Scientist: The surface this antibody Fv covers lies on a Streptomyces site-specific integrase, across its N-terminal loop and the neighbouring helices.

The target sequence is: MPSRSWTLGEWLAYWLEHIVKPEREHNTYVKYESKVRLYLVPHLGKKSLVKLTPAQIRTFMAALRREKVGASARFEVLRVLRNALNRAMREELVTRNVALLVDMPKVSKDRGTAWNAREAIAFLRSVRAHRLYAACVLVPGPRPPAQ

The starting design is: VH: EVQLVQSGPELKKPGASVKVSCKASGYRVTFYNMNWVRQAPGQGLEWMGWIFMGDGDTTYADDFKGRFVFSLDTSVSTAYLQISSLKAEDTAVYYCERGPYPHNWGQGTLVTVSS VL: DIQVTQSPSSLSASVGDRVTITCITSTDIDKGLNWYQQKPGKVPKLLISGASKLQPGVPSRFSGSGSGTDFTLTISSLQPEDVATYYCLQDYSEPRTFGQGTKVEIK

The two are predicted to dock like this:
Amino acid sequence: MPSRSWTLGEWLAYWLEHIVKPEREHNTYVKYESKVRLYLVPHLGKKSLVKLTPAQIRTFMAALRREKVGASARFEVLRVLRNALNRAMREELVTRNVALLVDMPKVSKDRGTAWNAREAIAFLRSVRAHRLYAACVLVPGPRPPAQ
Amino acid sequence: EVQLVQSGPELKKPGASVKVSCKASGYRVTFYNMNWVRQAPGQGLEWMGWIFMGDGDTTYADDFKGRFVFSLDTSVSTAYLQISSLKAEDTAVYYCERGPYPHNWGQGTLVTVSS
Amino acid sequence: DIQVTQSPSSLSASVGDRVTITCITSTDIDKGLNWYQQKPGKVPKLLISGASKLQPGVPSRFSGSGSGTDFTLTISSLQPEDVATYYCLQDYSEPRTFGQGTKVEIK
């Protein structure tokens, strides 16, 4: 199994500076760096790279959701983690990429060319119900119908 | 350039306390653990544990649980090792070390405990 | 805790000699072993990581081998500047543990 005791934070720092920065466009480096600094390191940085589990990543993703991090940002964070762990696997620091075992957050804008009518209707009803519910809570009275 | 600069030597009596500092620069300090390593005179190296510079979380090797306390001040990127109730056997050089890549060691801080 | 037993505790050899230093661990640590050189009055310097990965700037006469429980540092042709104490470190699990050290001297 793994030959060294990296933390995820230490690996992410190395990956950003010695792999992403010299091999990618500056804008890609800036995007990856921000997701690492703002989200990955504060939550997972001290975790052992080789002992990182899908459950720990799911707990992390749930924490981002509770902190009101948007679905698009959460998607990008998991994608960045997957990219970093793919490289760790190629460098033989881990035997598998455990971030691939965690489902991506649903991002409605980025689900191809168009939503089907059913998905669009469900989303609009969800948004409408939340607005009507908030109004009803502020003014005691009947709740809006669920749909 | 990665640099770890430690505070100067200390001469203390048994029962006193000491606080060694390790100022880090030249890298993303909050992404890394800072390790502490002890070397008694004429002896080998002992890993004492680490502090995560991102949030102050710590791990201590068993022999260093109790009188040895790691802390940090993120505003100045500095890790600290505090030793309370000093004993003669605490006489040693104390190193801070950043790993795993690249590895950098502080220059060491000699703490001498003598009656 | 993982015990690390390093041997010999000291050795004396001539310039040009092949020198070997051994570390044996109490449990399988895969390739989680590092080798350090500490010259008198200096801080330790990492030579080998991951049992066999030579660090940048380290002369090619240094090599490391092994996996599992048995590890070796080799100096293929001892030079005067190689007078030092050498340590292995198991970096597989916490607590991380150093070997006792091997003092290398020139005859």

How do they meet?

Colleague: The structures and the effect of every mutation come from computational predictions, not measurements. Numbering is sequential along each chain and follows no antibody scheme. VH Phe31 rests on target Ala13, Val36, Arg37 and Val41, while VH Pro100 and Tyr101 lie against target Trp6. Salt bridges join VH Arg28 to target Glu17 and Glu33, and VH Asp55 and Asp57 to target Lys46. VL reaches the N-terminal loop.

Scientist: VL D30K reverses the charge of a CDR-L1 aspartate lying against target Met1. Is it predicted to be affinity-enhancing, affinity-reducing or neutral?

Colleague: Strongly affinity-enhancing in the prediction, so it becomes the best design so far. VL Lys30 has no consistent target partner, and the contacts don't explain the gain.

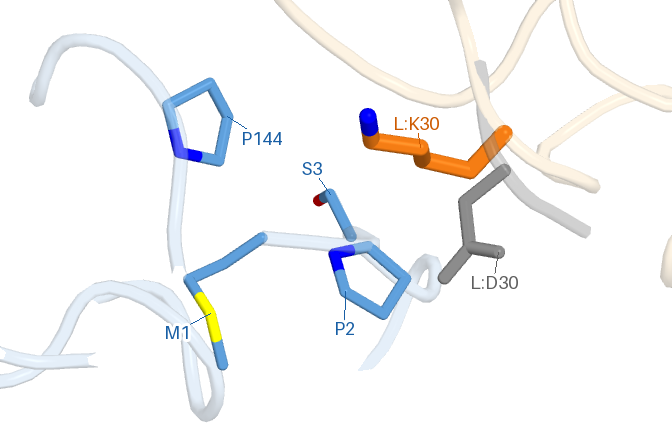
VL D30K is shown with the old side chain in gray, the new one in orange, and target Met1, Pro2, Ser3 and Pro144 in blue. These views use one predicted model apiece and draw its polar contacts as dashes; the text counts only contacts that most of the models share.

Scientist: VH N33I replaces a CDR-H1 asparagine that now only grazes target Thr7 and Glu10. Does predicted binding go up, go down or stay flat?

Colleague: Far down, so the variant is dropped. Isoleucine grazes the same residues, and the binder shifts position. Such light contacts offer no clear reason.

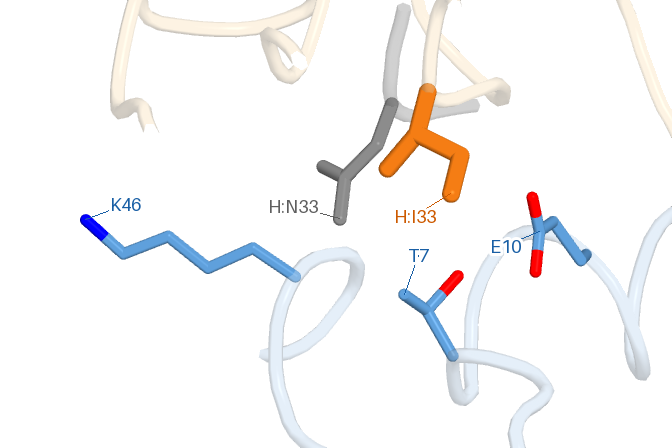
VH N33I is shown with target Thr7, Glu10 and Lys46.

Scientist: VH P100Y changes the CDR-H3 proline nestled against target Ser5, Trp6 and Glu10. Is the modelled effect on affinity positive, negative or null?

Colleague: Strongly negative in the model, and proline stays. The binder can no longer be placed reliably, possibly because a large ring doesn't fit so close to the target.

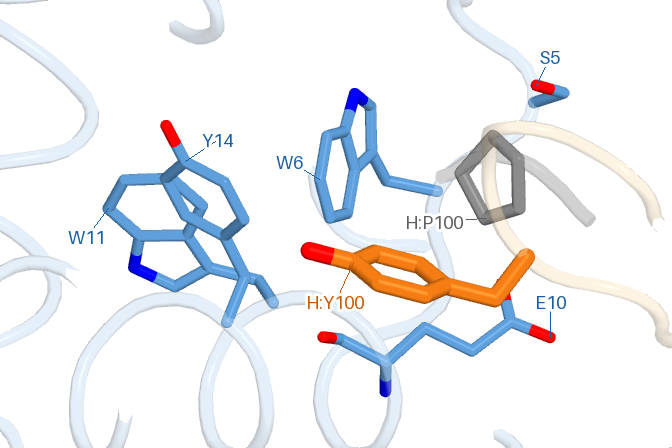
VH P100Y is laid onto the earlier design's pose beside target Ser5, Trp6, Glu10, Trp11 and Tyr14.

Scientist: Take VH P100F and Y101L with VL D91E. Besides that proline, this replaces a tyrosine against target Trp6 and Tyr14, and a CDR-L3 aspartate hydrogen-bonded to target Ser5. Gain, loss or wash?

Colleague: A large predicted loss, and none is kept. No dependable binding arrangement emerges. Crowding at VH position 100 could again contribute, but the three effects can't be separated.

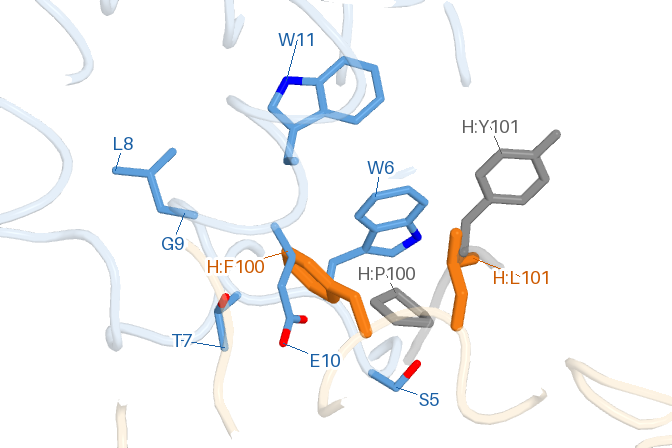
VH P100F and Y101L are overlaid on the earlier pose with target Ser5 through Trp11.

Scientist: VL G32F adds a ring to CDR-L1, where glycine just brushes target Ser3. What is the expected effect on binding?

Colleague: It is expected to have about no effect, so the best design so far stands. The ring settles on target Ser5 and Val50, but VL Asp91 loses its hydrogen bond to that serine. These changes may offset each other.

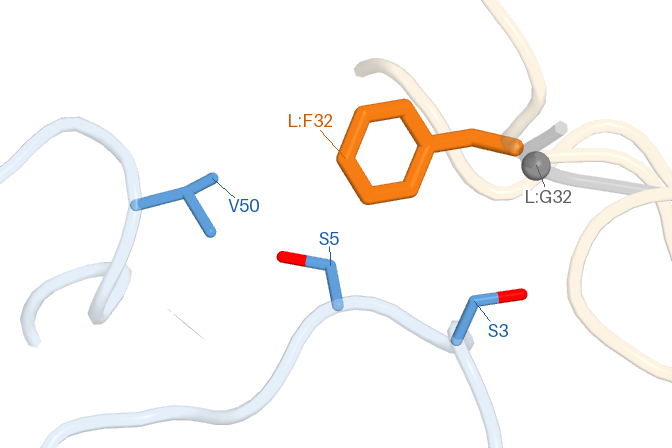
VL G32F is shown with target Ser3, Ser5 and Val50.

Scientist: Now VL G32F comes with VH P100G and VL R96K. The glycine brushes target Ser3, the proline sits against target Ser5, Trp6 and Glu10, and the CDR-L3 arginine has no regular contact. How would you classify this variant?

Colleague: As predicted to enhance affinity, and all three mutations carry forward. VH Gly100 only skims target Trp6 and Glu10, VL Phe32 covers target Arg4, Ser5 and Val50, and VL Lys96 remains unengaged. The binder shifts, bringing VH Phe31 onto target Leu16 and VH Tyr101 onto target His18. VH Arg28 also nears the like-charged target Arg37, and VL Asp91 loses its packing against target Ser5. Glycine may let the loop settle differently, though no mutation can take sole credit.

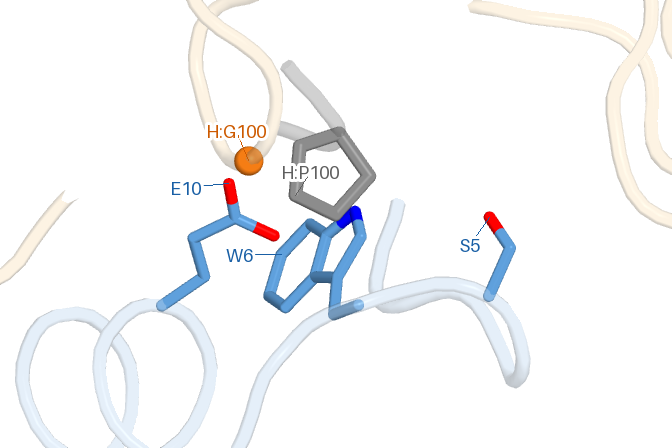
VH P100G is shown with target Ser5, Trp6 and Glu10.

Scientist: Consider VH G100A with VL G50F and Y92I. VH Gly100 skims target Trp6 and Glu10, VL Gly50 in CDR-L2 has no stable contact, and VL Tyr92 makes a backbone hydrogen bond to target Lys51. Up, down or flat?

Colleague: Predicted binding goes far down, and the variant is discarded. Its placement is too uncertain to read contacts from. Replacing either glycine could cost space or flexibility, but the cause is unresolved.

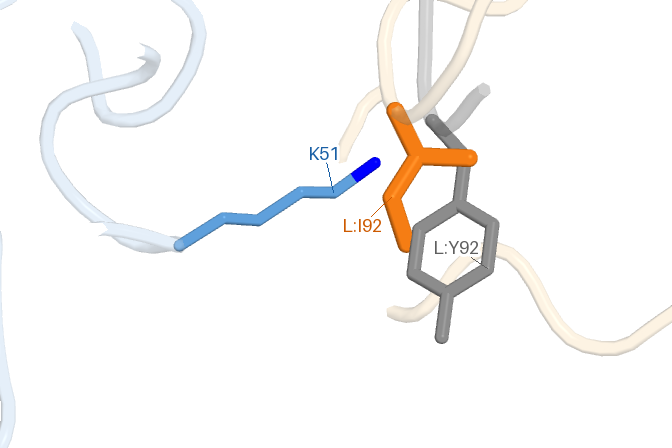
VL Y92I is superimposed on the earlier pose beside target Lys51.

Scientist: Another variant combines VH Y101F with VL K31P and D91N. The tyrosine contacts target Trp6, Tyr14 and His18, the CDR-L1 lysine has no lasting partner, and the aspartate hydrogen-bonds to target Ser5. Positive, negative or null?

Colleague: The computed effect is strongly negative, so nothing carries forward. There is no trustworthy pose to inspect. Proline might distort CDR-L1, or the neutral asparagine might partner the serine less well, but neither is isolated.

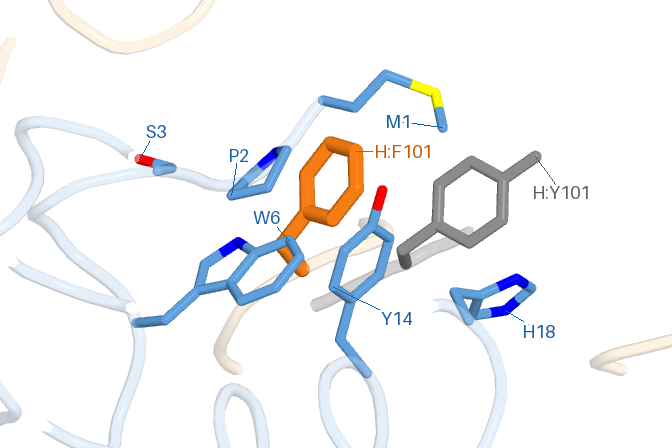
VH Y101F is laid onto the earlier pose with target residues including Trp6, Tyr14 and His18.

Scientist: VH F31L, VH D57L and VL F32L all introduce leucine. VH Phe31 sits on target Ala13, Leu16, Val36, Arg37 and Val41, VH Asp57 in CDR-H2 pairs with target Lys46, and VL Phe32 covers target Arg4, Ser5 and Val50. Gain, loss or wash?

Colleague: A large predicted loss, leaving the best design so far unchanged. The complex can't be modelled with confidence. Giving up two aromatic surfaces and a salt bridge together plausibly removes too much.

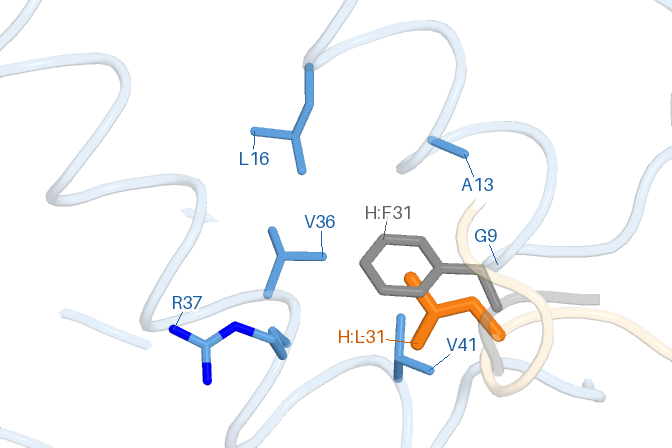
VH F31L is overlaid on the earlier pose with target Gly9, Ala13, Leu16, Val36, Arg37 and Val41.

Scientist: VH F31Y alone adds a hydroxyl to the CDR-H1 ring on that same patch around target Ala13 and Val36. What effect is expected?

Colleague: It is expected to diminish binding, so phenylalanine stays. Tyrosine keeps target Ala13, Val36 and Val41 and picks up Gly9, but loses Leu16 and Arg37. The hydroxyl probably suits this largely nonpolar patch poorly and displaces the ring.

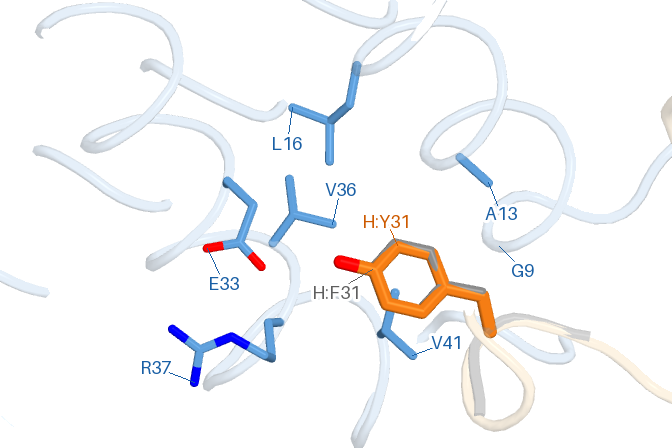
VH F31Y is shown with target Gly9, Ala13, Leu16, Glu33, Val36, Arg37 and Val41.

Scientist: VH N33I and Y101F return, with VL S93D. The asparagine grazes target Thr7, Glu10 and Lys46, the tyrosine lies against target Trp6, Tyr14 and His18, and the CDR-L3 serine just reaches target Lys51. Affinity-enhancing, affinity-reducing or neutral?

Colleague: Affinity-enhancing by prediction, making this the best design so far. VL Asp93 forms a salt bridge with target Lys51, VH Ile33 rests on target Thr7, and VH Phe101 keeps the tyrosine's partners. The charge pair may help, though the gain belongs to the combination. Since N33I alone does badly in an earlier design, its effect seems to depend on its surroundings.

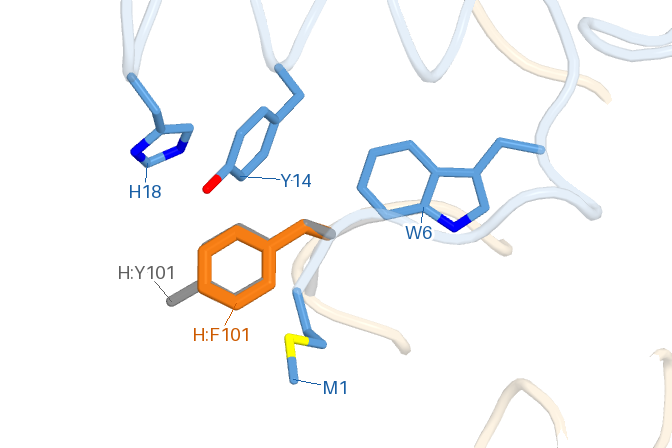
VH Y101F is shown with target Met1, Trp6, Tyr14 and His18.

Scientist: VH R28Y, F31G and Y32N all lie in CDR-H1. The arginine pairs with target Glu17 and Glu33 and hydrogen-bonds to target Tyr29, the phenylalanine covers the nonpolar patch, and the tyrosine contacts target Glu10 and Ala13. Up, down or flat?

Colleague: Far down in predicted binding, so none is retained. VH Tyr28 lies on target Arg37 and Val41, hydrogen-bonding to the arginine's backbone. VH Gly31 scarcely reaches target Gly9 and Val41, and VH Asn32 only brushes target Glu10. The binder moves: VH Ile33 trades target Thr7 for Glu10, VH Gly100 gains a backbone hydrogen bond to that glutamate, and VL Phe32 trades target Ser5 and Val50 for Ser3. These contacts apparently can't replace the lost salt bridges and aromatic packing.

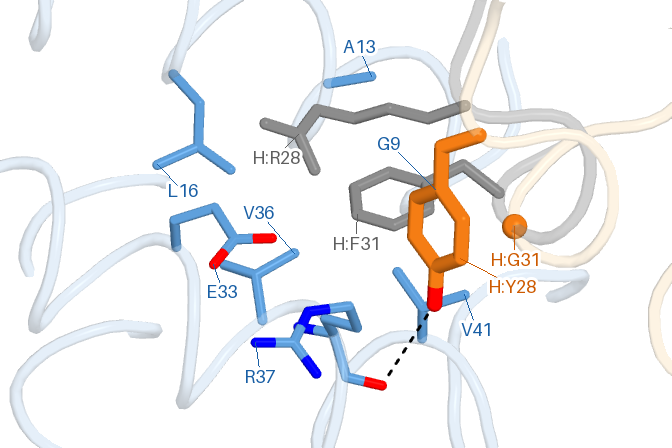
VH F31G and R28Y are shown with target Gly9, Ala13, Leu16, Glu33, Val36, Arg37 and Val41.

Scientist: Take VH F31N and G100M with VL D91T. They replace the ring on the nonpolar patch, the glycine beside target Trp6 and Glu10, and the aspartate hydrogen-bonded to target Ser5. Positive, negative or null?

Colleague: Strongly negative as modelled, and the variant is set aside. The binder finds no convincing position. A polar amide on the patch and bulk at VH position 100 are both plausible causes, but remain unseparated from the VL change.

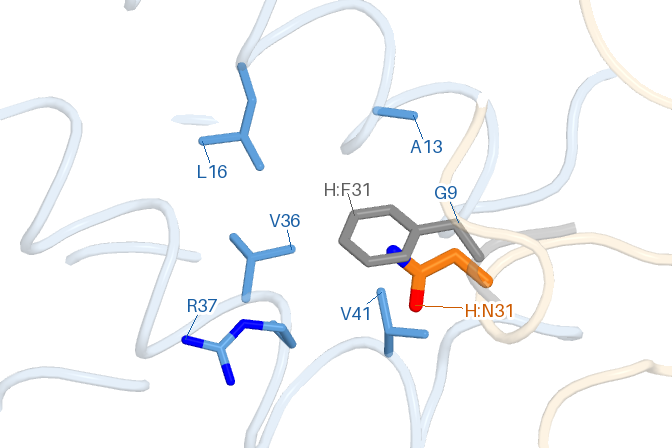
VH F31N is superimposed on the earlier pose with target Gly9, Ala13, Leu16, Val36, Arg37 and Val41.

Scientist: VL L54S changes a CDR-L2 leucine in glancing contact with target Met1. Gain, loss or wash?

Colleague: A predicted wash, so leucine stays. Serine makes a similar faint contact, suggesting that this side chain contributes little. VH Arg28 is no longer close to target Arg37, with no evident benefit.

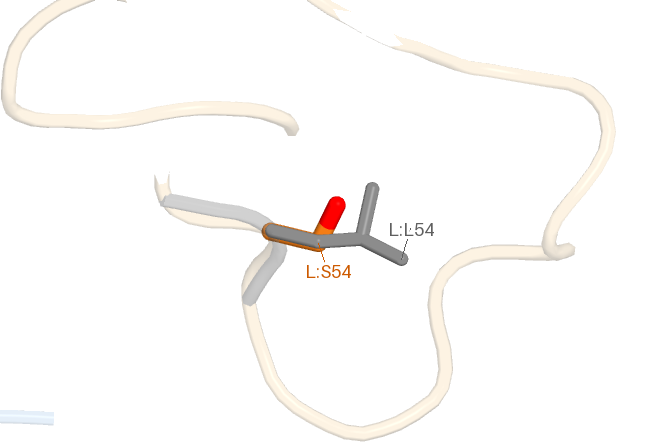
VL L54S is shown with no target residue near enough to draw.

Scientist: Which design comes out best overall?

Colleague: The one carrying VH N33I, P100G and Y101F with VL D30K, G32F, S93D and R96K. It is predicted to bind far better than the start, and its interface is confidently modelled.

Its sequence is: VH: EVQLVQSGPELKKPGASVKVSCKASGYRVTFYIMNWVRQAPGQGLEWMGWIFMGDGDTTYADDFKGRFVFSLDTSVSTAYLQISSLKAEDTAVYYCERGGFPHNWGQGTLVTVSS VL: DIQVTQSPSSLSASVGDRVTITCITSTDIKKFLNWYQQKPGKVPKLLISGASKLQPGVPSRFSGSGSGTDFTLTISSLQPEDVATYYCLQDYDEPKTFGQGTKVEIK

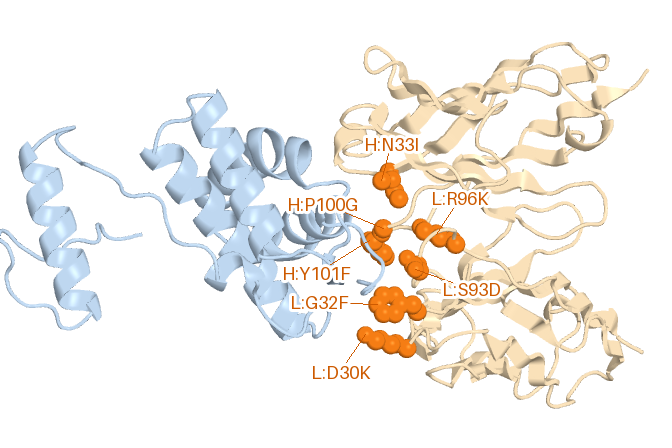
The whole final complex shows the target in pale blue and the binder in pale orange, with side chains that differ from the start as orange spheres.

Scientist: What does this target want from a binder?

Colleague: The predictions favor aromatic packing flanked by complementary charges. Phenylalanine suits VH position 31, on the patch around target Ala13, Leu16, Val36 and Val41, where even tyrosine does worse. The best design also puts VH Phe101 against target Trp6, Tyr14 and His18, and VL Phe32 against target Arg4, Ser5 and Val50, with glycine at VH position 100. Those three choices improve the design only as parts of combinations.

Around them, VH Arg28 pairs with target Glu17 and Glu33. VH Asp55 and Asp57 pair with target Lys46, which VH Trp50 and Phe52 also cover. VL Asp93 meets target Lys51, and VL Asp91 hydrogen-bonds to target Ser5. Lysine is strongly favored over aspartate at VL position 30, despite having no steady partner.

The predictions argue against bulk at VH position 100 and against stripping CDR-H1 of its rings and arginine. Replacing VL Asp91 also calls for caution, although that evidence comes entirely from variants with other mutations.